A binder for this site on a haloacid dehalogenase from Alphaproteobacteria faced a mixed chemical problem. Nonpolar side chains lay among acidic groups, basic groups and the backbone of several loops, and covering the greasy parts of such a surface also takes water away from their polar neighbors.

The target sequence was: MTPKNPLQLAIFDCDGTLVDSQNAIITAMNLTCDSYNLDRIPRDSIRRIVGLPLEIAMEHLFSTQPSRFHYEMAETYRHHFRTMRENDAVEEPLFPGTLEALDDLESQGWLLGVATGKAMRGLIPTLQTHNLENKFTTLQTACRARGKPDPEMVENALDETGVDAKNAVVIGDTTYDILMACNANVKSIGVAWGYHTPKELKEAGAALVINTYDELTEAINTIMKDE

The starting binder, a miniprotein of 91 residues, was: MKELDEVQEADRRYRADPNNDDLHDDAFAAYRRVISAAFEIAQNTDDEAERKQARELMKNSAFGKYVILQSRQEHRAARGIDDGAERNESL

Folding the sequences together gives this model.
Amino acid sequence: MTPKNPLQLAIFDCDGTLVDSQNAIITAMNLTCDSYNLDRIPRDSIRRIVGLPLEIAMEHLFSTQPSRFHYEMAETYRHHFRTMRENDAVEEPLFPGTLEALDDLESQGWLLGVATGKAMRGLIPTLQTHNLENKFTTLQTACRARGKPDPEMVENALDETGVDAKNAVVIGDTTYDILMACNANVKSIGVAWGYHTPKELKEAGAALVINTYDELTEAINTIMKDE
Amino acid sequence: MKELDEVQEADRRYRADPNNDDLHDDAFAAYRRVISAAFEIAQNTDDEAERKQARELMKNSAFGKYVILQSRQEHRAARGIDDGAERNESL
């Protein structure tokens, strides 16, 4: 028996892909450094490790501090971010073209999903703020899966939707996204506007890197046809 | 559709008693049934308006399902049950 048209799934990262989270992340990190009377980390250094698990990120940024301190720093960062959200001080605007790209894929019959290092408690308000809560068939978060580049988020999304890996694509802005897709045997498209460079994304195995969201649908069609 | 009525009632019961994991499991299962039923309609209908309504129901129900999963985690944490949920959170 041959199925009619196979189900297709586009899986998006959130931070750096859908929402421009850099100012919120940098602010929370600055507050964390201030809490420990440490020098603030340069913006570019922070941006390079966005997408890593918090304790690993602290290890990279504060390598002269002991491992127990990295765990405490991660908890302090969570506290500052939570306080910022409670005070309506988290600024995460959509990247230009995001809504149009999601609508365009949906109109072509694609299921949409999210695979994010955000906890669900952060993802839900972010989606609600942008009226995106009803756009996605699957939401994969760090709460319920191992962090990137582990393939579990993608594997869970495929299992939940019944989509075969060959009919899915990951869209992301970091090498962690690209490697996660590779580890799940799913093709990926890098976006140039996020945290990692187009060169790094290509070297990690992105099939294409796009510069604006209006390129997304054509990029997907190209990579799905060129199998 | 009966699955929509079922999920609305199961969700209401769970929200009224969110420390009741059996009510959570009932609501979660009801969400999965309505998603499956809506998916079957969307895949098999020739009516564009019906297909659109079914896809919207599918997506709304998926979000509702994730909301009650988060509620369960929060209420379990408040009871001192550590599910380890934030351990993998990224920067």

Nothing here was measured in an experiment; all structures and binding effects were computed predictions. In the starting model, binder helix 2 touched the target near L7, helix 3 lay across the region around target M120, I124 and T137, and the C-terminal loop reached toward target L54 and G117. Each step made one or more changes to the best design so far, called the reference, and was compared with it.

Step 1 made N60E+A85S. Binder N60, in helix 3, only grazed target N134, while A85, in the terminal loop, rested on target C143. The modeled complex suggested essentially unchanged binding, and the reference was kept. E60 and S85 met the same partners as before, although binder K59 no longer packed against target E106. These light contacts apparently tolerated the added polarity.

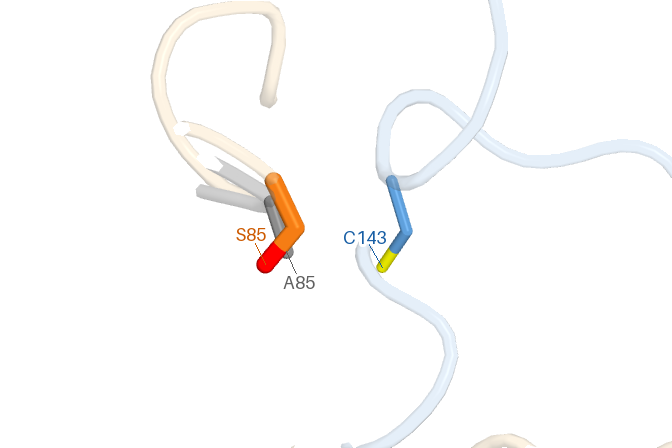
A85S is shown beside target C143, with the old side chain gray, the new one orange and the target blue. Throughout, dashed lines are the polar contacts of just the one model drawn; the text goes by what most predictions agree on, which may be fewer bonds.

Step 2 made F63Y in helix 3, where the phenylalanine lay against target I124, Q128 and E133. For this binder, the change was predicted to hinder binding severely, and it was dropped. No reliable pose emerged from which to read new contacts. Tyrosine adds only a hydroxyl, so the tip of the ring may have had neither room nor a partner for a polar group.

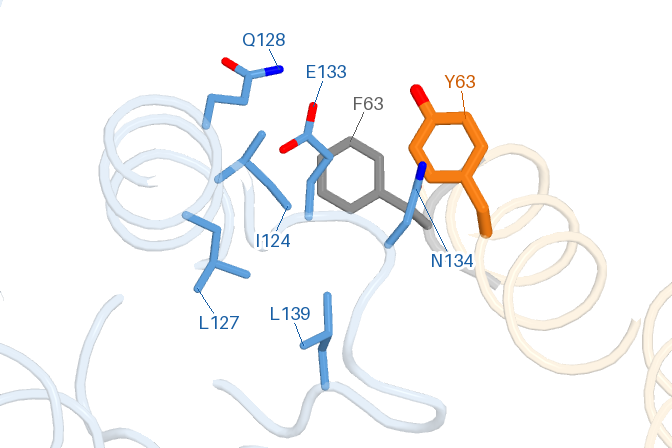
F63Y is shown among target I124, L127, Q128, E133, N134 and L139.

Step 3 made E86Q+E89F in the terminal loop. Binder E86 formed a salt bridge with target R121. E89 paired with target R78 and R121, touched A119, and hydrogen-bonded to L54 backbone to backbone. Against the reference, the variant lost heavily on predicted affinity and was discarded. Its placement was uncertain. Removing acids beside the target's arginines was a plausible cause, but the effects of the changes could not be separated.

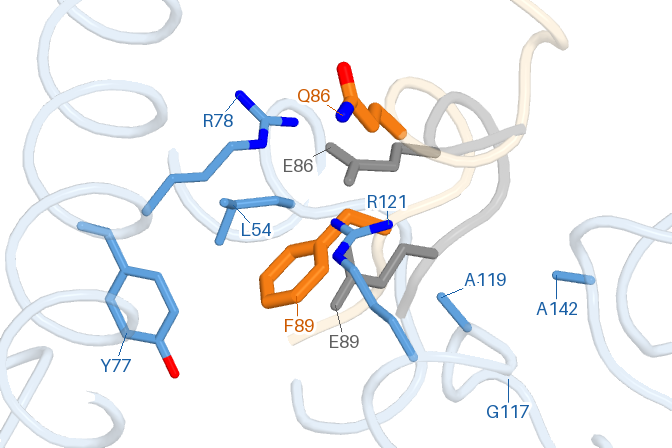
E86Q+E89F is shown with target residues including L54, R78, A119 and R121.

Step 4 made L69Y in helix 3, replacing a leucine that leaned on target R144. In the prediction, the mutant looked like a wash, so the reference stood. The tyrosine also reached target M120 and C143, and binder F39 picked up target L111 and V163. A wider set of contacts thus did not guarantee a better design.

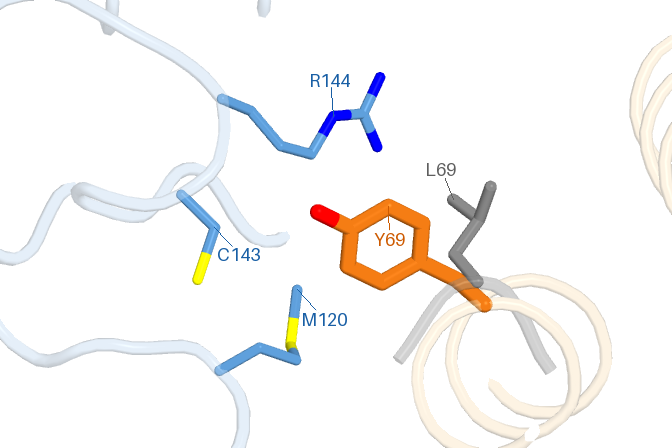
L69Y is shown beside target M120, C143 and R144.

Step 5 made E89D, shortening the loop acid that paired with target R78 and R121. The modeling suggested looser binding, and the change was not kept. The variant could not be placed with confidence. Aspartate retains the charge but is one methylene shorter, so the reach of the carboxylate probably mattered.

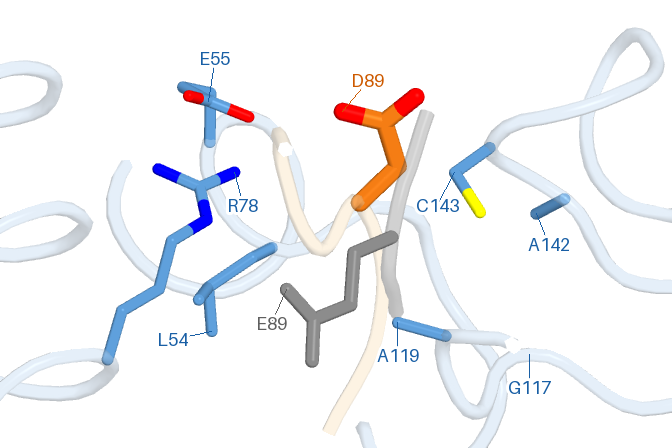
E89D is shown with target residues including L54, E55, R78 and A119.

Step 6 made L69F+E89W, putting aromatic rings in place of the leucine on target R144 and the glutamate near target R78 and R121. The pair was predicted to hinder binding greatly and was set aside. There was no dependable structure to inspect. Since position 69 had tolerated a ring, suspicion fell on the bulky, uncharged tryptophan, although this step did not isolate it.

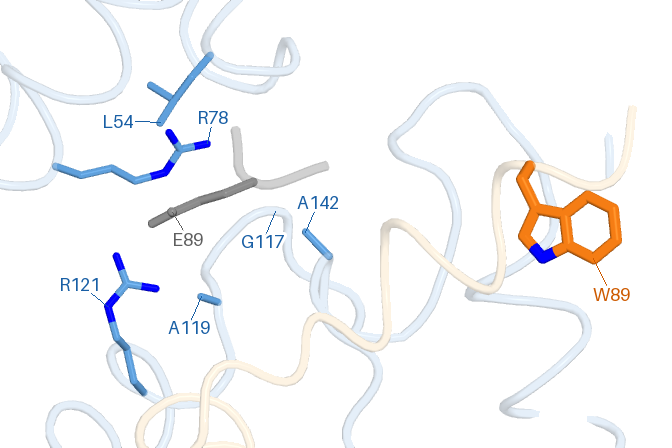
E89W, laid onto the earlier design's pose, is shown near target L54, R78, A119 and R121.

Step 7 made K59E+E89D. Binder K59, in helix 3, formed a salt bridge with target E106 and touched N134 and K135; binder E89 engaged the target arginines. Against the reference, the variant lost by a wide margin on computed affinity and was rejected. Its binding mode was unresolved. It fared worse than E89D alone, implying an added cost from K59E, perhaps through repulsion from target E106.

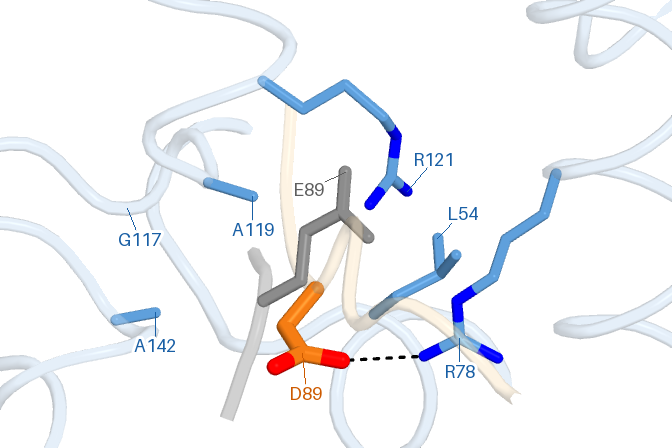
The E89D change of this pair is shown near target L54, R78, A119 and R121.

Step 8 made R87Q+E89T in the terminal loop. Binder R87 merely brushed target R78, one of the salt-bridge partners of E89. The mutant looked like a setback in the calculation and was not retained. No trustworthy pose was obtained. Short, neutral threonine could not reproduce the glutamate's ion pairs, which offered a likely reason, though R87Q may have contributed.

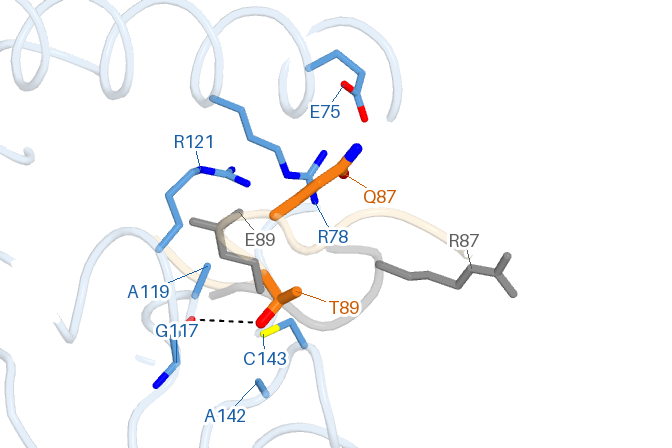
R87Q+E89T is shown with target residues including E75, R78, A119 and R121.

Step 9 made K59L, removing the helix 3 charge that paired with target E106. The modeled complex suggested no real shift in binding, and lysine stayed. Leucine gave up the salt bridge but lay against target N134, K135 and F136. Either the bridge was worth little or the new packing made up for it. Removing this charge seemed easier to tolerate than reversing it.

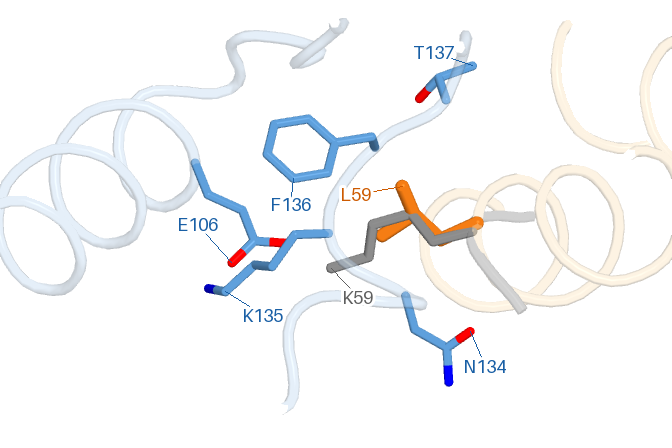
K59L is shown with target E106, N134, K135, F136 and T137.

Step 10 made S90A. This loop serine sat against target G51, L52 and G117 and hydrogen-bonded to the G117 backbone. For this binder, the change was predicted to be neutral and was not carried forward. Alanine lost the hydroxyl's bond and the L52 contact, and elsewhere binder K59 and A85 lost packing on target E106 and C143, respectively. The main-chain bond to G117 survived, suggesting that the backbone did much of the work here.

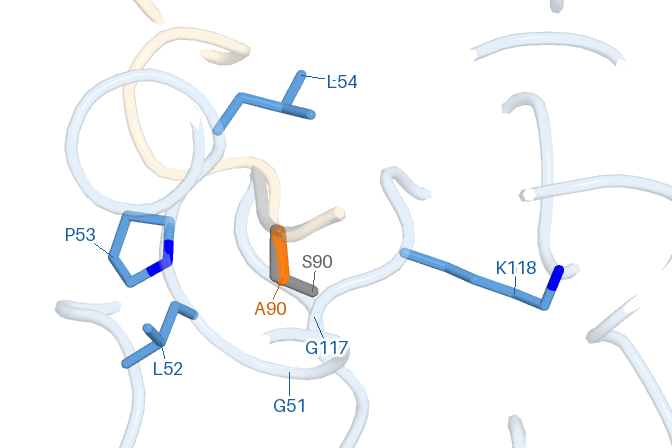
S90A is shown beside target G51, L52, P53, L54, G117 and K118.

Step 11 made R87K, exchanging one basic residue for another at a loop position that scarcely met target R78. The variant tied on predicted affinity, leaving the reference in place. Lysine made equally little contact, which probably explained the tie. Binder E86 came near the like charge of target E75 without evident cost.

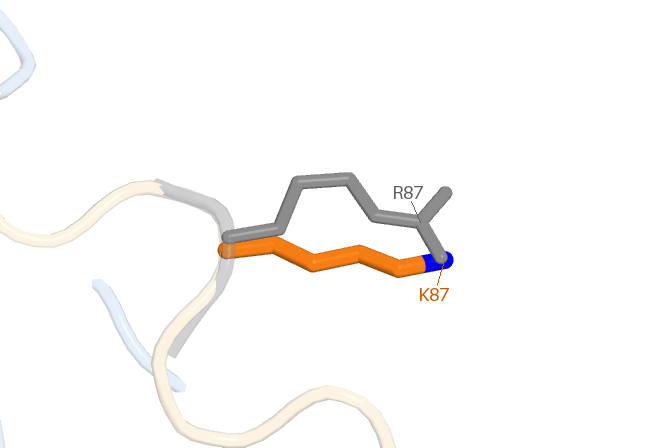
R87K is shown with no target residue close enough to be drawn.

Step 12 made S36K in helix 2, where the serine had no persistent contact with the target. The mutant looked like a large improvement in the prediction and became the reference. K36 hydrogen-bonded to the backbone of target D159. Binder F39 gained target L111, Q43 bonded to the target L7 backbone, and Y66 bonded to target Q140, while packing of K59 on target E106 and of Y66 on target T138 was lost. Lysine probably spanned a gap that serine could not, bringing positive charge to an acidic stretch.

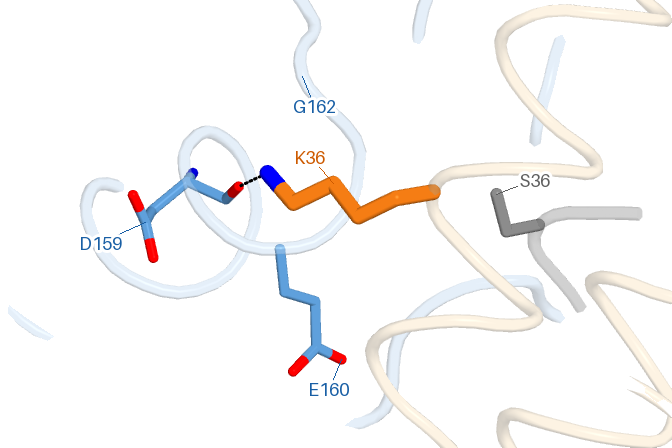
S36K is shown with target D159, E160 and G162.

Step 13 made E89A in the new reference, trimming the side chain that touched target L54 and A119 and paired with R78 and R121. The modeled complex suggested weaker binding, and glutamate was retained. Alanine kept the backbone bond to L54 and the A119 contact but lost the salt bridges and the packing on L54. Binder Q70 gained a bond to the target R121 backbone. Because the main chain stayed attached, the loss pointed to the glutamate side chain itself.

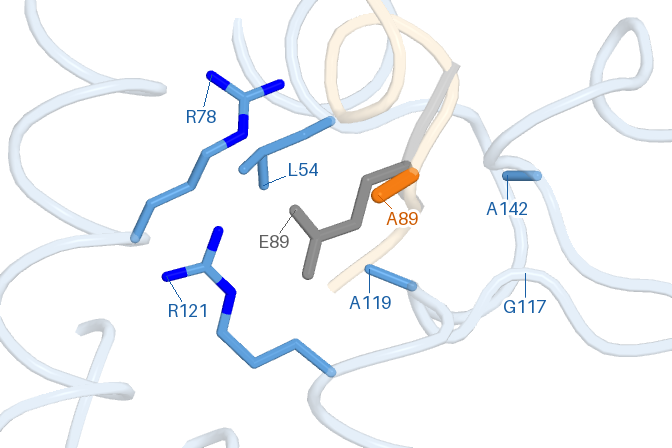
E89A is shown with target L54, R78, G117, A119, R121 and A142.

Step 14 made R55I in helix 3, where the arginine rested against target G109. For this binder, the change was predicted to help binding greatly, and it joined S36K in the reference. Isoleucine packed against target L111, and binder M58 shifted from L111 to target T161. Binder Y66 traded its bonds to target L139 and Q140 for a bond to the M120 backbone and contact with L123. A compact hydrocarbon probably suited the target leucine better than a long, charged chain did, though the rearrangements may also have helped.

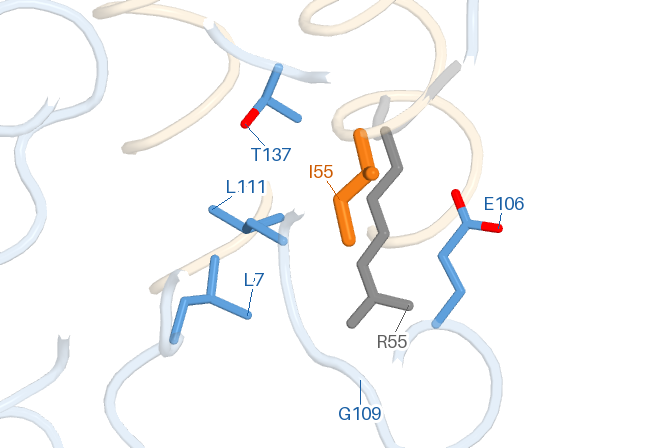
R55I is shown among target L7, E106, G109, L111 and T137.

Step 15 made L69F+Q70M in helix 3. Binder L69 now touched target M120 and R144, and Q70 touched target M120 and I124. The variant drew level with the reference on computed affinity and was not adopted. F69 added target C143, while M70 exchanged target I124 for R121. Binder R32 gained a salt bridge with target E160, and Y66 returned its hydrogen bond from target M120 to L139, leaving L123 and I124. The gains and losses may simply have canceled.

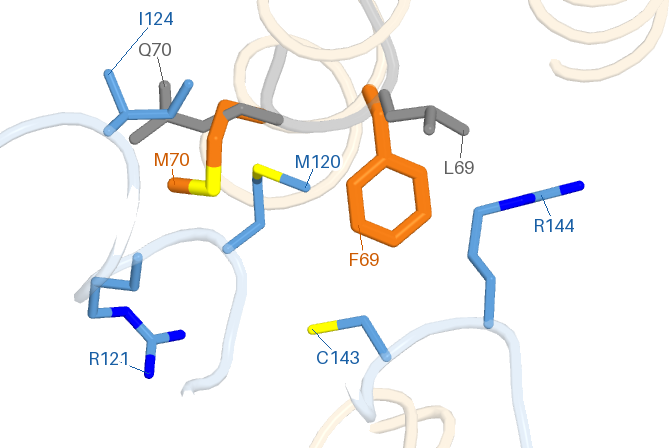
L69F+Q70M is shown with target M120, R121, I124, C143 and R144.

Step 16 made M58Q in helix 3, where methionine lay against target T137 and T161. In the prediction, the mutant looked like a move backward, and methionine stayed. Glutamine kept T137 but lost T161, and a salt bridge between binder R87 and target E55 also disappeared. The side chains are similar in length, so the polar amide was probably a poorer packing partner than the thioether.

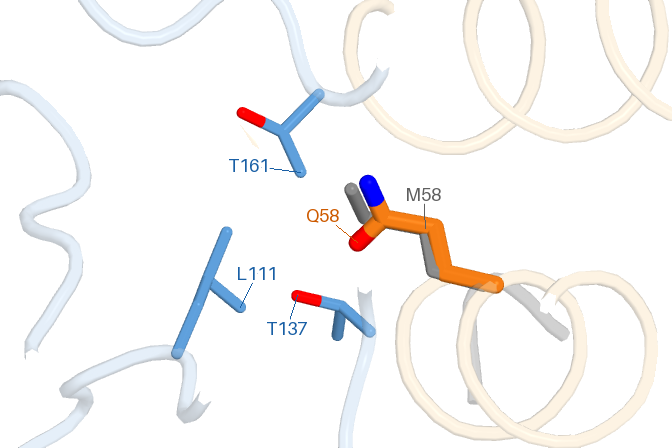
M58Q is shown beside target L111, T137 and T161.

Step 17 made Y66L+L69H in helix 3. Binder Y66 bonded to the target M120 backbone and touched M120, L123, I124, L139 and T141; binder L69 lay on target M120 and R144. The modeled complex suggested tighter binding, and both changes entered the reference. L66 kept the nonpolar partners but gave up the hydrogen bond and T141, while H69 retained M120 and R144. Binder F63 gained target L127 and L139, R32 paired with target E160, and N88 lost a bond to the target A142 backbone. The smaller leucine may have let F63 settle into the hydrophobic patch, but neither change was tested alone.

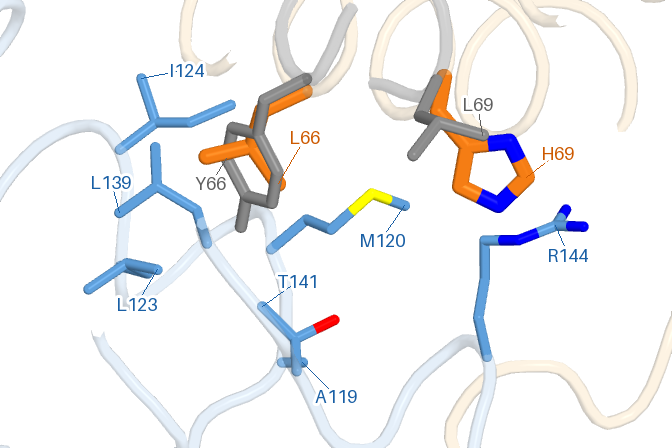
Y66L+L69H is shown with target residues including M120, L123, I124, L139 and R144.

The best design overall carried S36K+R55I+Y66L+L69H. It was predicted to bind far better than the starting design, and its interface was modeled with confidence.

Its sequence was: MKELDEVQEADRRYRADPNNDDLHDDAFAAYRRVIKAAFEIAQNTDDEAERKQAIELMKNSAFGKLVIHQSRQEHRAARGIDDGAERNESL

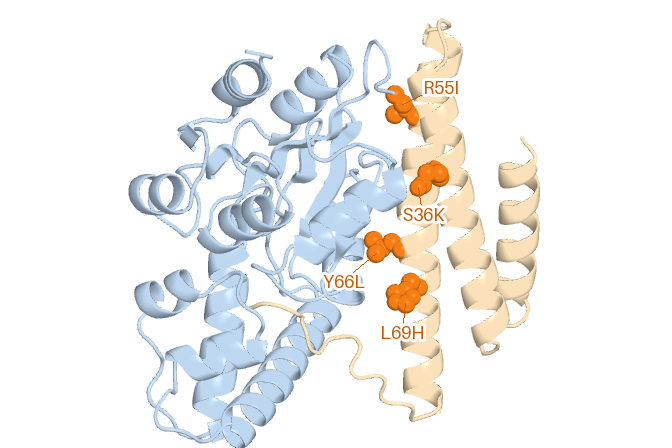
The whole final complex is shown with the target pale blue, the binder pale orange and the side chains that differ from the start as orange spheres.

Taken together, the predictions favored a nonpolar face on binder helix 3: isoleucine at 55 against target L111, methionine at 58 against target T137 and T161, and phenylalanine at 63 with leucine at 66 over the patch formed by target M120, L123, I124, L127 and L139. The support for L66 came only in company with H69. On helix 2, they favored lysine at 36 reaching the target D159 backbone; in the final model it was flanked by R32 at the target's acidic D159 and E160 and by F39 at target L7 and L111. In the terminal loop, they favored glutamate at 89, with the charge and length to meet target R78, while the backbone of binder residues 89 to 91 bonded to target L54, G117 and L52.

The predictions disfavored a shorter or uncharged residue at binder position 89, a ring hydroxyl at 63, an amide at 58 and probably an acid at 59. Positions 60, 69, 70, 85, 87 and 90 each accepted some substitution with little computed effect, alone or in a pair, and extra bulk at 69 widened the contact without improving predicted binding.